Q: The target is plethodontid modulating factor, from Plethodontinae salamanders.

Target sequence: MRSTALLIVLVALFSTGEALRCYELDGTIVECEPGNDDICMYFNDGAEEFRRCGMRGECEDIDAIMKTDSTTFQCCSDDLCNA

Starting minibinder: EEEEEEEEEELEEKREFFREFARYHIKFILKNKDNFPKDSENFISMRKLLRLLRELVENYPKYDEDYFLREIESFPEIFKENLKEFLKERREAQ

Predicted complex (target, then binder):
Amino acid sequence: MRSTALLIVLVALFSTGEALRCYELDGTIVECEPGNDDICMYFNDGAEEFRRCGMRGECEDIDAIMKTDSTTFQCCSDDLCNA
Amino acid sequence: EEEEEEEEEELEEKREFFREFARYHIKFILKNKDNFPKDSENFISMRKLLRLLRELVENYPKYDEDYFLREIESFPEIFKENLKEFLKERREAQ
Repeated sequence: MRSTALLIVLVALFSTGEALRCYELDGTIVECEPGNDDICMYFNDGAEEFRRCGMRGECEDIDAIMKTDSTTFQCCSDDLCNA
Repeated sequence: EEEEEEEEEELEEKREFFREFARYHIKFILKNKDNFPKDSENFISMRKLLRLLRELVENYPKYDEDYFLREIESFPEIFKENLKEFLKERREAQ
């Protein structure tokens, strides 16, 4: 067996095992489901705070709507980034 | 000149109302994760709702409340119930 072929297999295995994880409403950590795993979302308007997995299209629309100083809405694509 | 200022002020008041309206629906979507499983009718309608809310906020008066109400008439009942709850809460706050 060539070491190059082994390396390629190992890289493929690690790549397939890494789904995006986000915090959710209750503060638990979830692995996002395929088709809802583009980003993690964070929302805070001073009264309520929400976290969940999401799609980039949702993020784009909510960003466009929520352009105010008093509301924080962020989308991010790093693991567990919406803490 | 004075009439133009009053019309612009009314338009901006309406846009602010639509931002409050949109924020309420966004919170509804975010806190009700179990109602929006991927590829469900609710999920598809939620994506359309976000687009409609964006159109109201960004493009009023080209897109107005009559357009919005016509477009959501066919949506699942949970969206109409959320709209009714928003209106109820505003009446009670007055």

A: All structures and effects on binding here are computed predictions, and none is measured.

Q: The first step changes the binder's arginine 23 to glutamate and glutamate 58 to isoleucine. Both sit in helices: Arg23 rests against the target's Met66, and Glu58 grazes its Ala64. Is the variant predicted to bind less or more avidly?

A: Less avidly. Glu23 still meets Met66 and Ile58 settles against Ala64, but the binder's Ile26 leaves the target's Phe43. An added acid may suit this acidic target poorly, though either mutation could be responsible. The starting design remains the incumbent, the best so far.

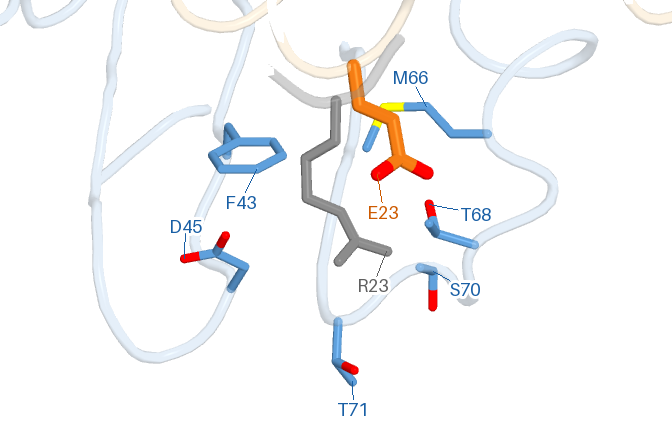
Arginine 23 to glutamate near the target's Phe43, Asp45 and Met66, with the old side chain gray, the new one orange and target residues blue. These views use one predicted model apiece and draw its polar contacts as dashes; the discussion ignores those that don't recur across predictions.

Q: Are lysine 38 to glutamate and leucine 53 to tyrosine together neutral for binding? Lys38, in a loop, lies against the target's Gly35, while Leu53, in the second helix, brushes its Ile65.

A: No, they are predicted to be detrimental, and both are dropped. Tyr53 packs against Ile65, but Glu38 lands near the target's Glu33, and the binder's Ile26 again loses the target's Phe43. Repulsion between the glutamates is a plausible contributor.

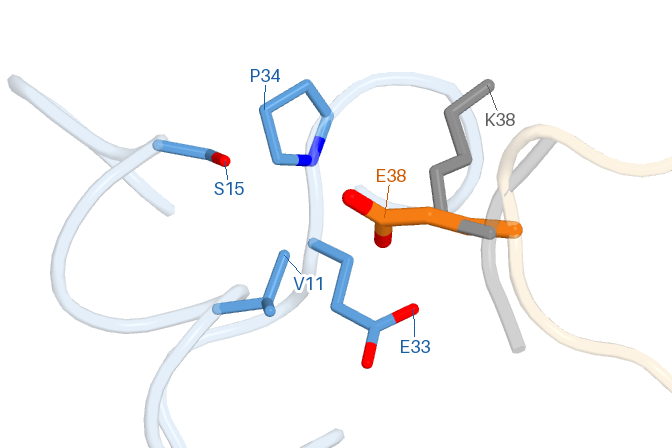
Lysine 38 to glutamate near the target's Glu33 and Pro34, with the old binder laid onto the new pose.

Q: Consider isoleucine 29 to leucine with asparagine 82 to aspartate. Ile29, in the first helix, just reaches the target's Arg52; Asn82, in the fourth, has no lasting contact. Does the pair raise, lower or preserve binding?

A: It lowers predicted binding, so the incumbent stands. Neither new residue holds onto the target. The binder's Arg23 gains a salt bridge to the target's Asp69 while its Ile26 loses the target's Phe43, which leaves no clear explanation.

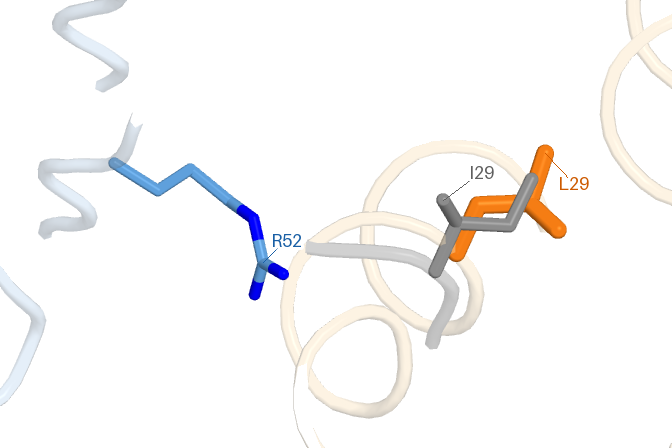
Isoleucine 29 to leucine beside the target's Arg52.

Q: Weaker or stronger: the binder with lysine 38 to proline, at the loop position touching the target's Gly35?

A: Stronger, by prediction, and it becomes the incumbent. Pro38 keeps the Gly35 contact, and salt bridges form from the binder's Arg23 and Arg47 to the target's Asp69 and Asp61, respectively. Proline restricts the backbone, so it may steady the loop and help position the helices on either side.

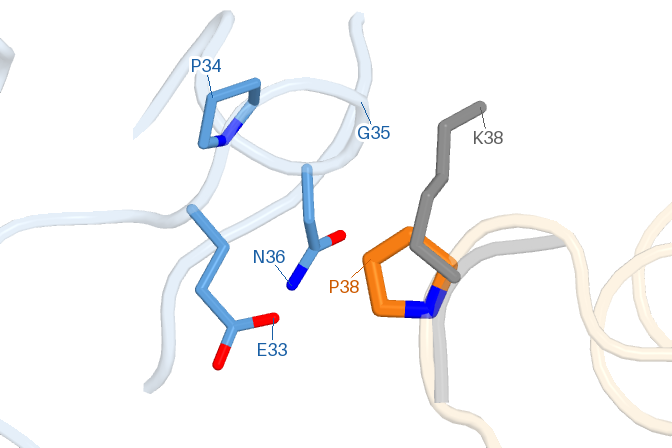
Lysine 38 to proline beside the target's Glu33, Pro34, Gly35 and Asn36.

Q: The binder's Arg23 now touches the target's Met66 and pairs with its Asp69. With arginine 23 to glutamate alone, is binding less or more avid?

A: Less avid in the prediction, so arginine stays. Glu23 keeps Met66 but loses the salt bridge, and several contacts shift elsewhere, with the binder's Leu30 leaving the target's Met41. The likely trouble is placing a negative charge near Asp69.

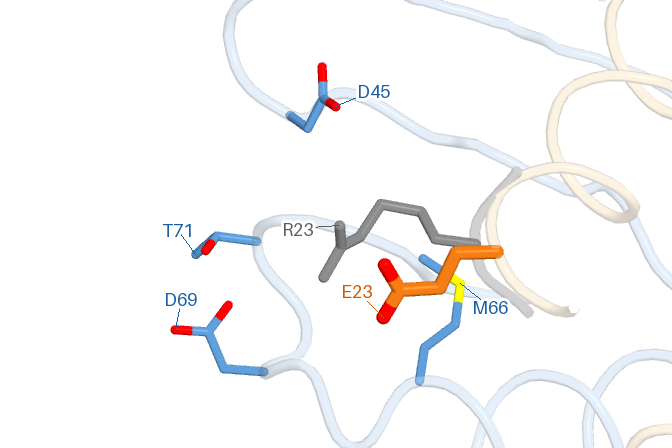
Arginine 23 to glutamate near the target's Asp45, Met66 and Asp69.

Q: Is it neutral to change arginine 51 to tyrosine and arginine 54 to histidine? From the second helix, both form salt bridges with the target's Asp61, and Arg54 also lies against its Ala64 and Ile65.

A: No, the predicted effect is detrimental, and neither is kept. His54 retains Ala64 and Ile65, but Tyr51 only grazes Asp61 and both bridges vanish. Removing both positive charges from that aspartate probably accounts for the loss.

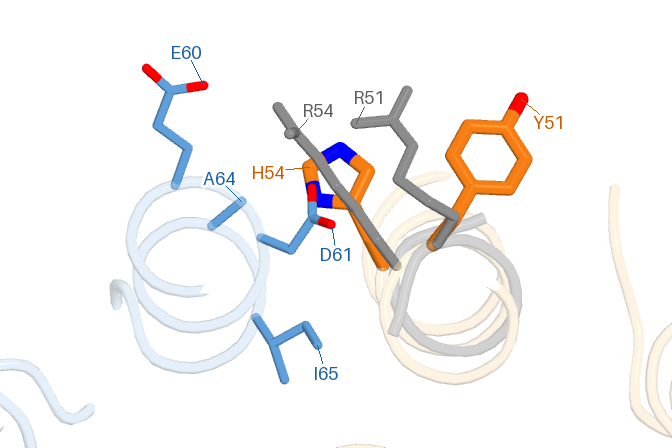
Arginine 51 to tyrosine and arginine 54 to histidine, with the target's Glu60, Asp61, Ala64 and Ile65.

Q: Consider leucine 69 to phenylalanine, in the binder's third helix, with no stable target contact. Does it raise, lower or preserve binding?

A: It roughly preserves predicted binding. Phe69 makes no stable contact either, so the larger side chain apparently adds nothing to the interface. Leucine stays.

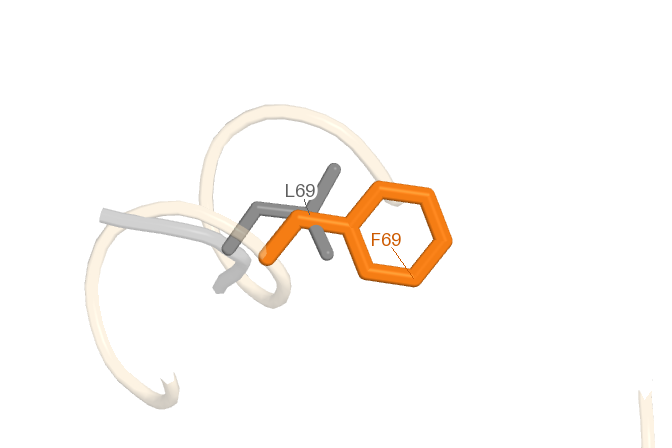
Leucine 69 to phenylalanine, with no target residue close enough to draw.

Q: Weaker or stronger: leucine 30 to arginine with arginine 54 to phenylalanine? Leu30, in the first helix, nestles against the target's Met41, Phe43, Phe50 and Arg52. Arg54 pairs with its Asp61 and touches Ala64 and Ile65.

A: Far weaker, by prediction, and both are discarded. The complex has no reliable modelled arrangement, so new contacts cannot be described. Pushing a charge into a largely hydrophobic patch beside Arg52 could be costly, as could removing a partner of Asp61, but their shares cannot be separated.

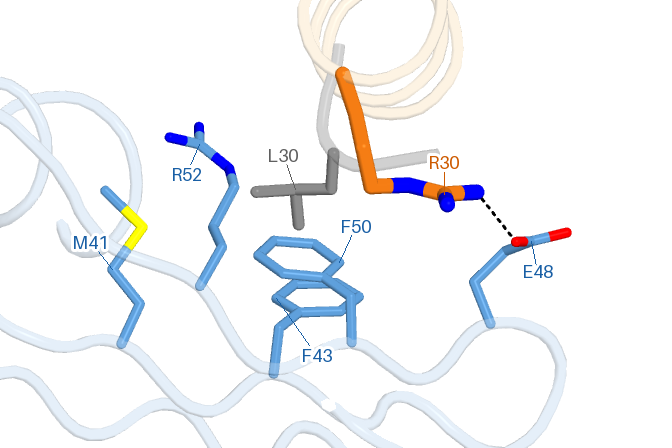
Leucine 30 to arginine, with the target's Met41, Phe43, Phe50 and Arg52.

Q: In the first helix, Lys31 touches the target's Phe50, and Lys33 forms a salt bridge with its Glu24. Do lysine 31 to arginine and lysine 33 to isoleucine make the binder less or more avid?

A: More avid, as predicted, and both enter the incumbent. Arg31 keeps Phe50 and bridges to the target's Glu48. Ile33 gives up Glu24 to lie against the target's Arg52, which also gains a salt bridge from the binder's Asp34 while losing contact with its Leu30. Arginine's broad charged tip may suit Glu48, and isoleucine the hydrocarbon stem of Arg52, but the credit belongs to the pair.

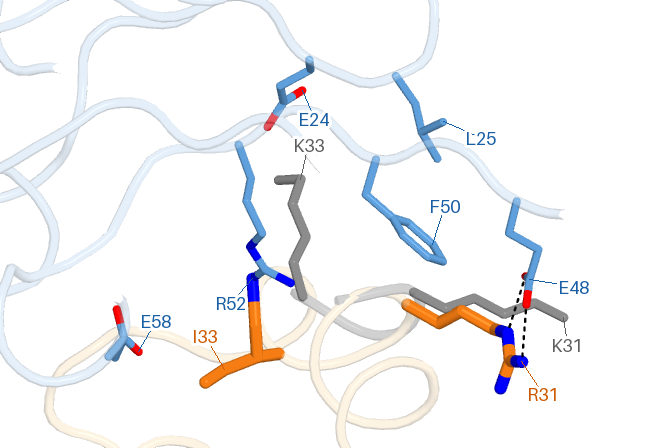
Lysine 31 to arginine and lysine 33 to isoleucine, with the target's Glu24, Glu48, Phe50 and Arg52.

Q: Are glutamate 4 to proline and phenylalanine 79 to isoleucine neutral? Glu4 is near the binder's N-terminus and Phe79 is in its fourth helix, neither in steady contact with the target.

A: No, they are predicted to be beneficial, and both are carried forward. Neither new residue engages the target, so contacts do not explain the gain. An effect on the binder's own fold is possible.

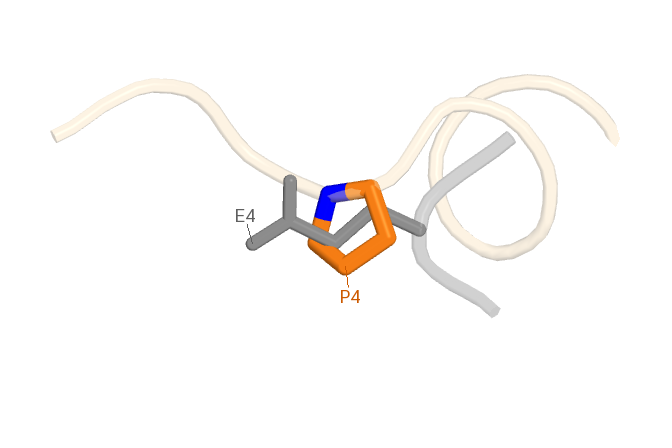
Glutamate 4 to proline, with no target residue close enough to draw.

Q: Consider arginine 23 to lysine, where the arginine touches the target's Met66 and bridges to its Asp69. Does it raise, lower or preserve binding?

A: It preserves predicted binding, more or less, and the incumbent stands. Lys23 keeps Met66 but loses Asp69, while the binder's Arg19 gains hydrogen bonds to the backbone of the target's Ala64 and Ile65. These may compensate. Given the glutamate result, the sign of the charge seems to matter more than this particular bridge.

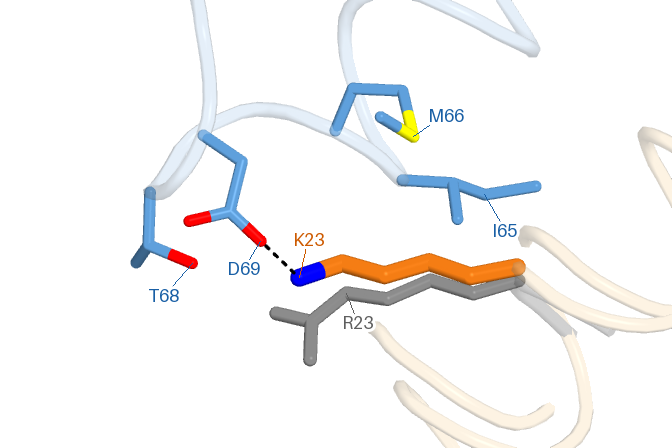
Arginine 23 to lysine near the target's Ile65, Met66 and Asp69.

Q: Weaker or stronger: tyrosine 24 to phenylalanine with lysine 84 to arginine? They sit in the first and fourth helices, without lasting target contacts.

A: Neither; predicted binding is about level, and they are not adopted. Both are conservative swaps, and neither new side chain engages the target.

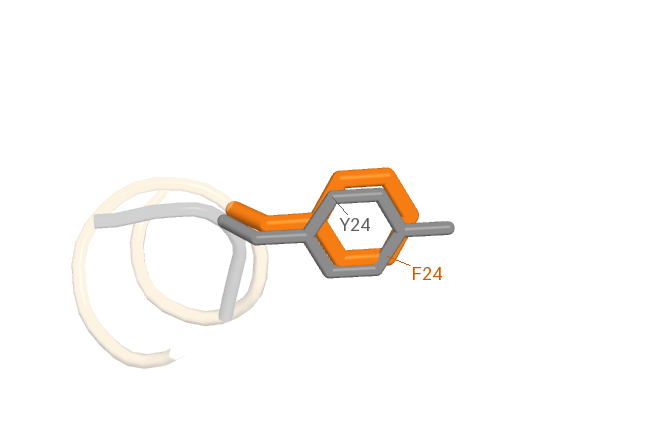
Tyrosine 24 to phenylalanine, with no target residue close enough to draw.

Q: Is binding less or more avid with arginine 23 to lysine and arginine 51 to serine? Arg23 contacts the target's Met66 and Asp69, and Arg51 pairs with its Asp61.

A: About equally avid in the prediction, so both arginines remain. Lys23 keeps only Met66, and the binder's Arg19 again bonds to the target's backbone. Ser51 trades the salt bridge for a backbone hydrogen bond with Asp61. That bridge looks dispensable, perhaps because the binder's Arg54 still serves the same aspartate.

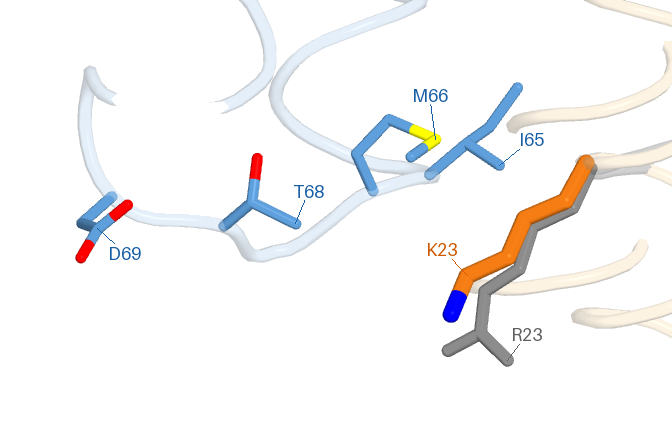
Arginine 23 to lysine, with the target's Ile65, Met66, Thr68 and Asp69.

Q: Is arginine 23 to lysine neutral alongside isoleucine 29 to valine? Arg23 meets the target's Met66 and Asp69, while Ile29 now has no steady contact.

A: Yes, approximately neutral by prediction, and the incumbent holds. Lys23 retains Met66 without Asp69, and Val29 stays clear of the target. The binder's Arg19 bonds to the backbone of the target's Ile65, and its Leu50 loses the target's Asp61. These look like minor adjustments.

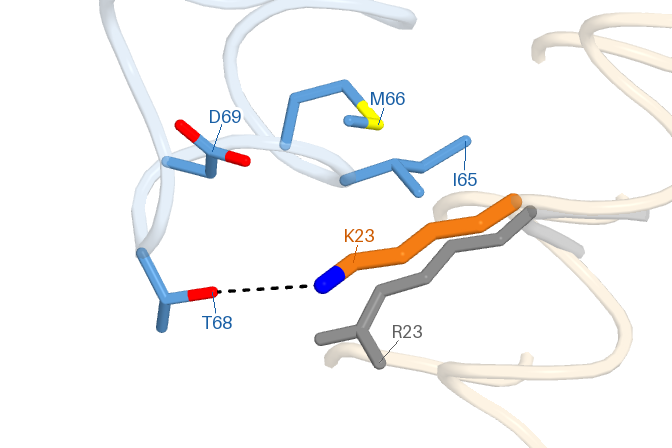
Arginine 23 to lysine beside the target's Met66 and Asp69.

Q: Consider isoleucine 26 to alanine with arginine 51 to serine. Ile26, in the first helix, fits against the target's Ile62, Ile65 and Met66, and Arg51 bridges to its Asp61. Does this raise, lower or preserve binding?

A: It lowers predicted binding, and neither is kept. Ala26 reaches only Ile65, and Ser51 scarcely meets Asp61. The binder's Ala22 also loses the target's Ile65, and its Arg23 loses the Asp69 bridge. Since Ser51 is tolerated in another pairing, suspicion falls on alanine being too small for this hydrophobic patch.

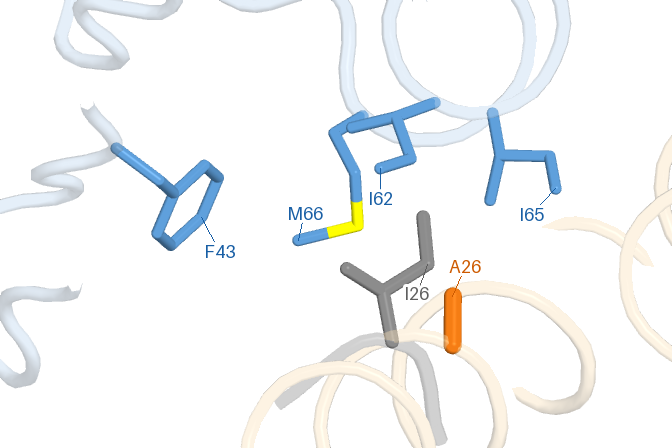
Isoleucine 26 to alanine, with the target's Phe43, Ile62, Ile65 and Met66.

Q: Weaker or stronger: arginine 23 to lysine with phenylalanine 75 to methionine? Arg23 touches the target's Met66 and Asp69; Phe75, in a binder loop, has no stable contact.

A: Neither, as far as the prediction goes, so the incumbent stays. Met75 remains off the interface. Lys23 again keeps Met66 and drops Asp69, possibly offset by the binder's Arg19 bonding to the target's backbone.

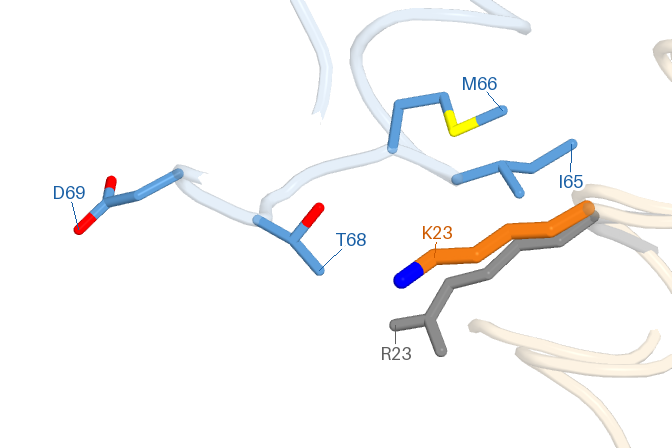
Arginine 23 to lysine near the target's Met66, Thr68 and Asp69.

Q: Does isoleucine 29 to valine alone, at a position without steady target contact, make binding less or more avid?

A: It is predicted to be about equally avid, and isoleucine stays. Val29 makes no contact, and the binder's Leu50 slips off the target's Asp61 at no evident cost. The similar branched shape probably serves just as well.

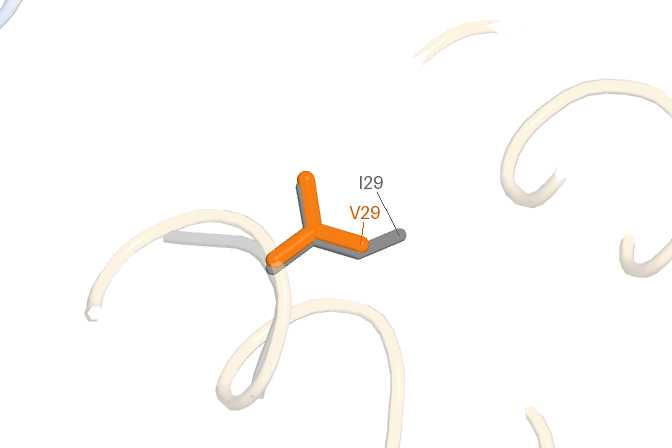
Isoleucine 29 to valine, with no target residue close enough to draw.

Q: Are arginine 23 to lysine and isoleucine 26 to alanine neutral together? Arg23 contacts the target's Met66 and Asp69, and Ile26 its Ile62, Ile65 and Met66.

A: No, they are predicted to be detrimental and are dropped. Lys23 keeps both contacts this time, salt bridge included, but Ala26 holds only Ile65. The binder's Leu30 picks up Ile62, while its Ala22 and Ile33 lose the target's Ile65 and Arg52, respectively. Lysine alone is neutral, which points to the lost hydrophobic bulk at position 26.

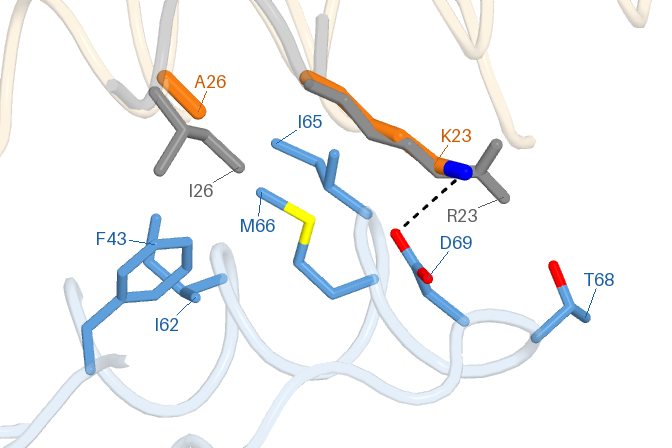
Arginine 23 to lysine and isoleucine 26 to alanine, with the target's Ile62, Ile65, Met66 and Asp69.

Q: Consider glutamate 5 to glycine, at the start of the first helix, without steady target contact. Does it raise, lower or preserve binding?

A: It essentially preserves predicted binding and is not adopted. Gly5 makes no contact either, and any added flexibility there seems to matter little.

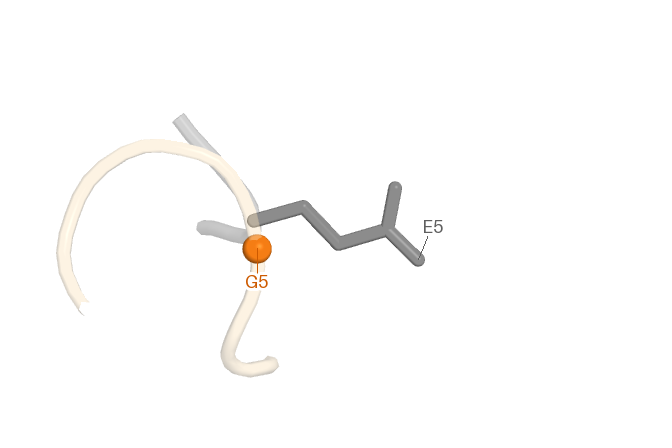
Glutamate 5 to glycine, with no target residue close enough to draw.

Q: Which design is best overall?

A: The incumbent carrying glutamate 4 to proline, lysine 31 to arginine, lysine 33 to isoleucine, lysine 38 to proline and phenylalanine 79 to isoleucine. It is predicted to bind far better than the start, with a confidently modelled interface.

Final sequence: EEEPEEEEEELEEKREFFREFARYHIKFILRNIDNFPPDSENFISMRKLLRLLRELVENYPKYDEDYFLREIESFPEIIKENLKEFLKERREAQ

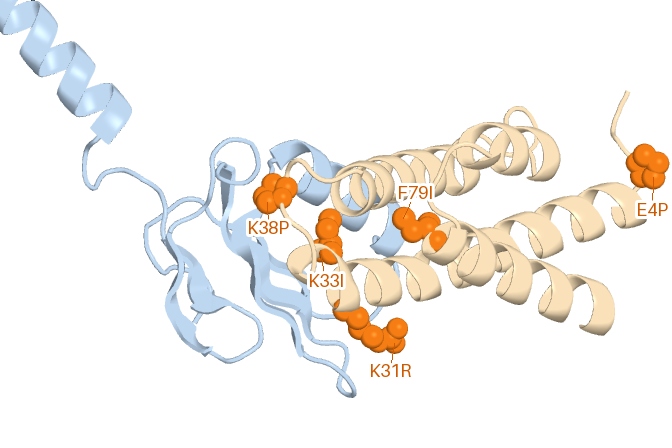
The whole final complex, with the target pale blue, the binder pale orange and side chains that differ from the start as orange spheres.

Q: What does this target want from a binder?

A: The predictions favor a hydrophobic center bordered by positive charges, presented by the binder's first two helices. Position 26 needs a bulky nonpolar side chain against the target's Ile62, Ile65 and Met66. The binder's Leu30 covers the target's Phe43 and Phe50, and its Ala22 and Leu50 add packing on Ile65 and Ile62, respectively.

Around that center, binder position 23 takes arginine or lysine near the target's Asp69. The binder's Lys27 pairs with the target's Asp45 and Glu48, Arg31 with Glu48, Arg47 with Glu58, and Arg51 and Arg54 with Asp61. The target's Arg52 is met instead by the binder's Ile33 and Asp34. Proline is favored at binder position 38, while Arg31 with Ile33, and Pro4 with Ile79, are supported only as pairs.

The predictions argue against an acid at binder position 23 and probably at 38, against shrinking Ile26 to alanine, against removing both arginines facing Asp61, and most strongly against combining arginine at 30 with phenylalanine at 54.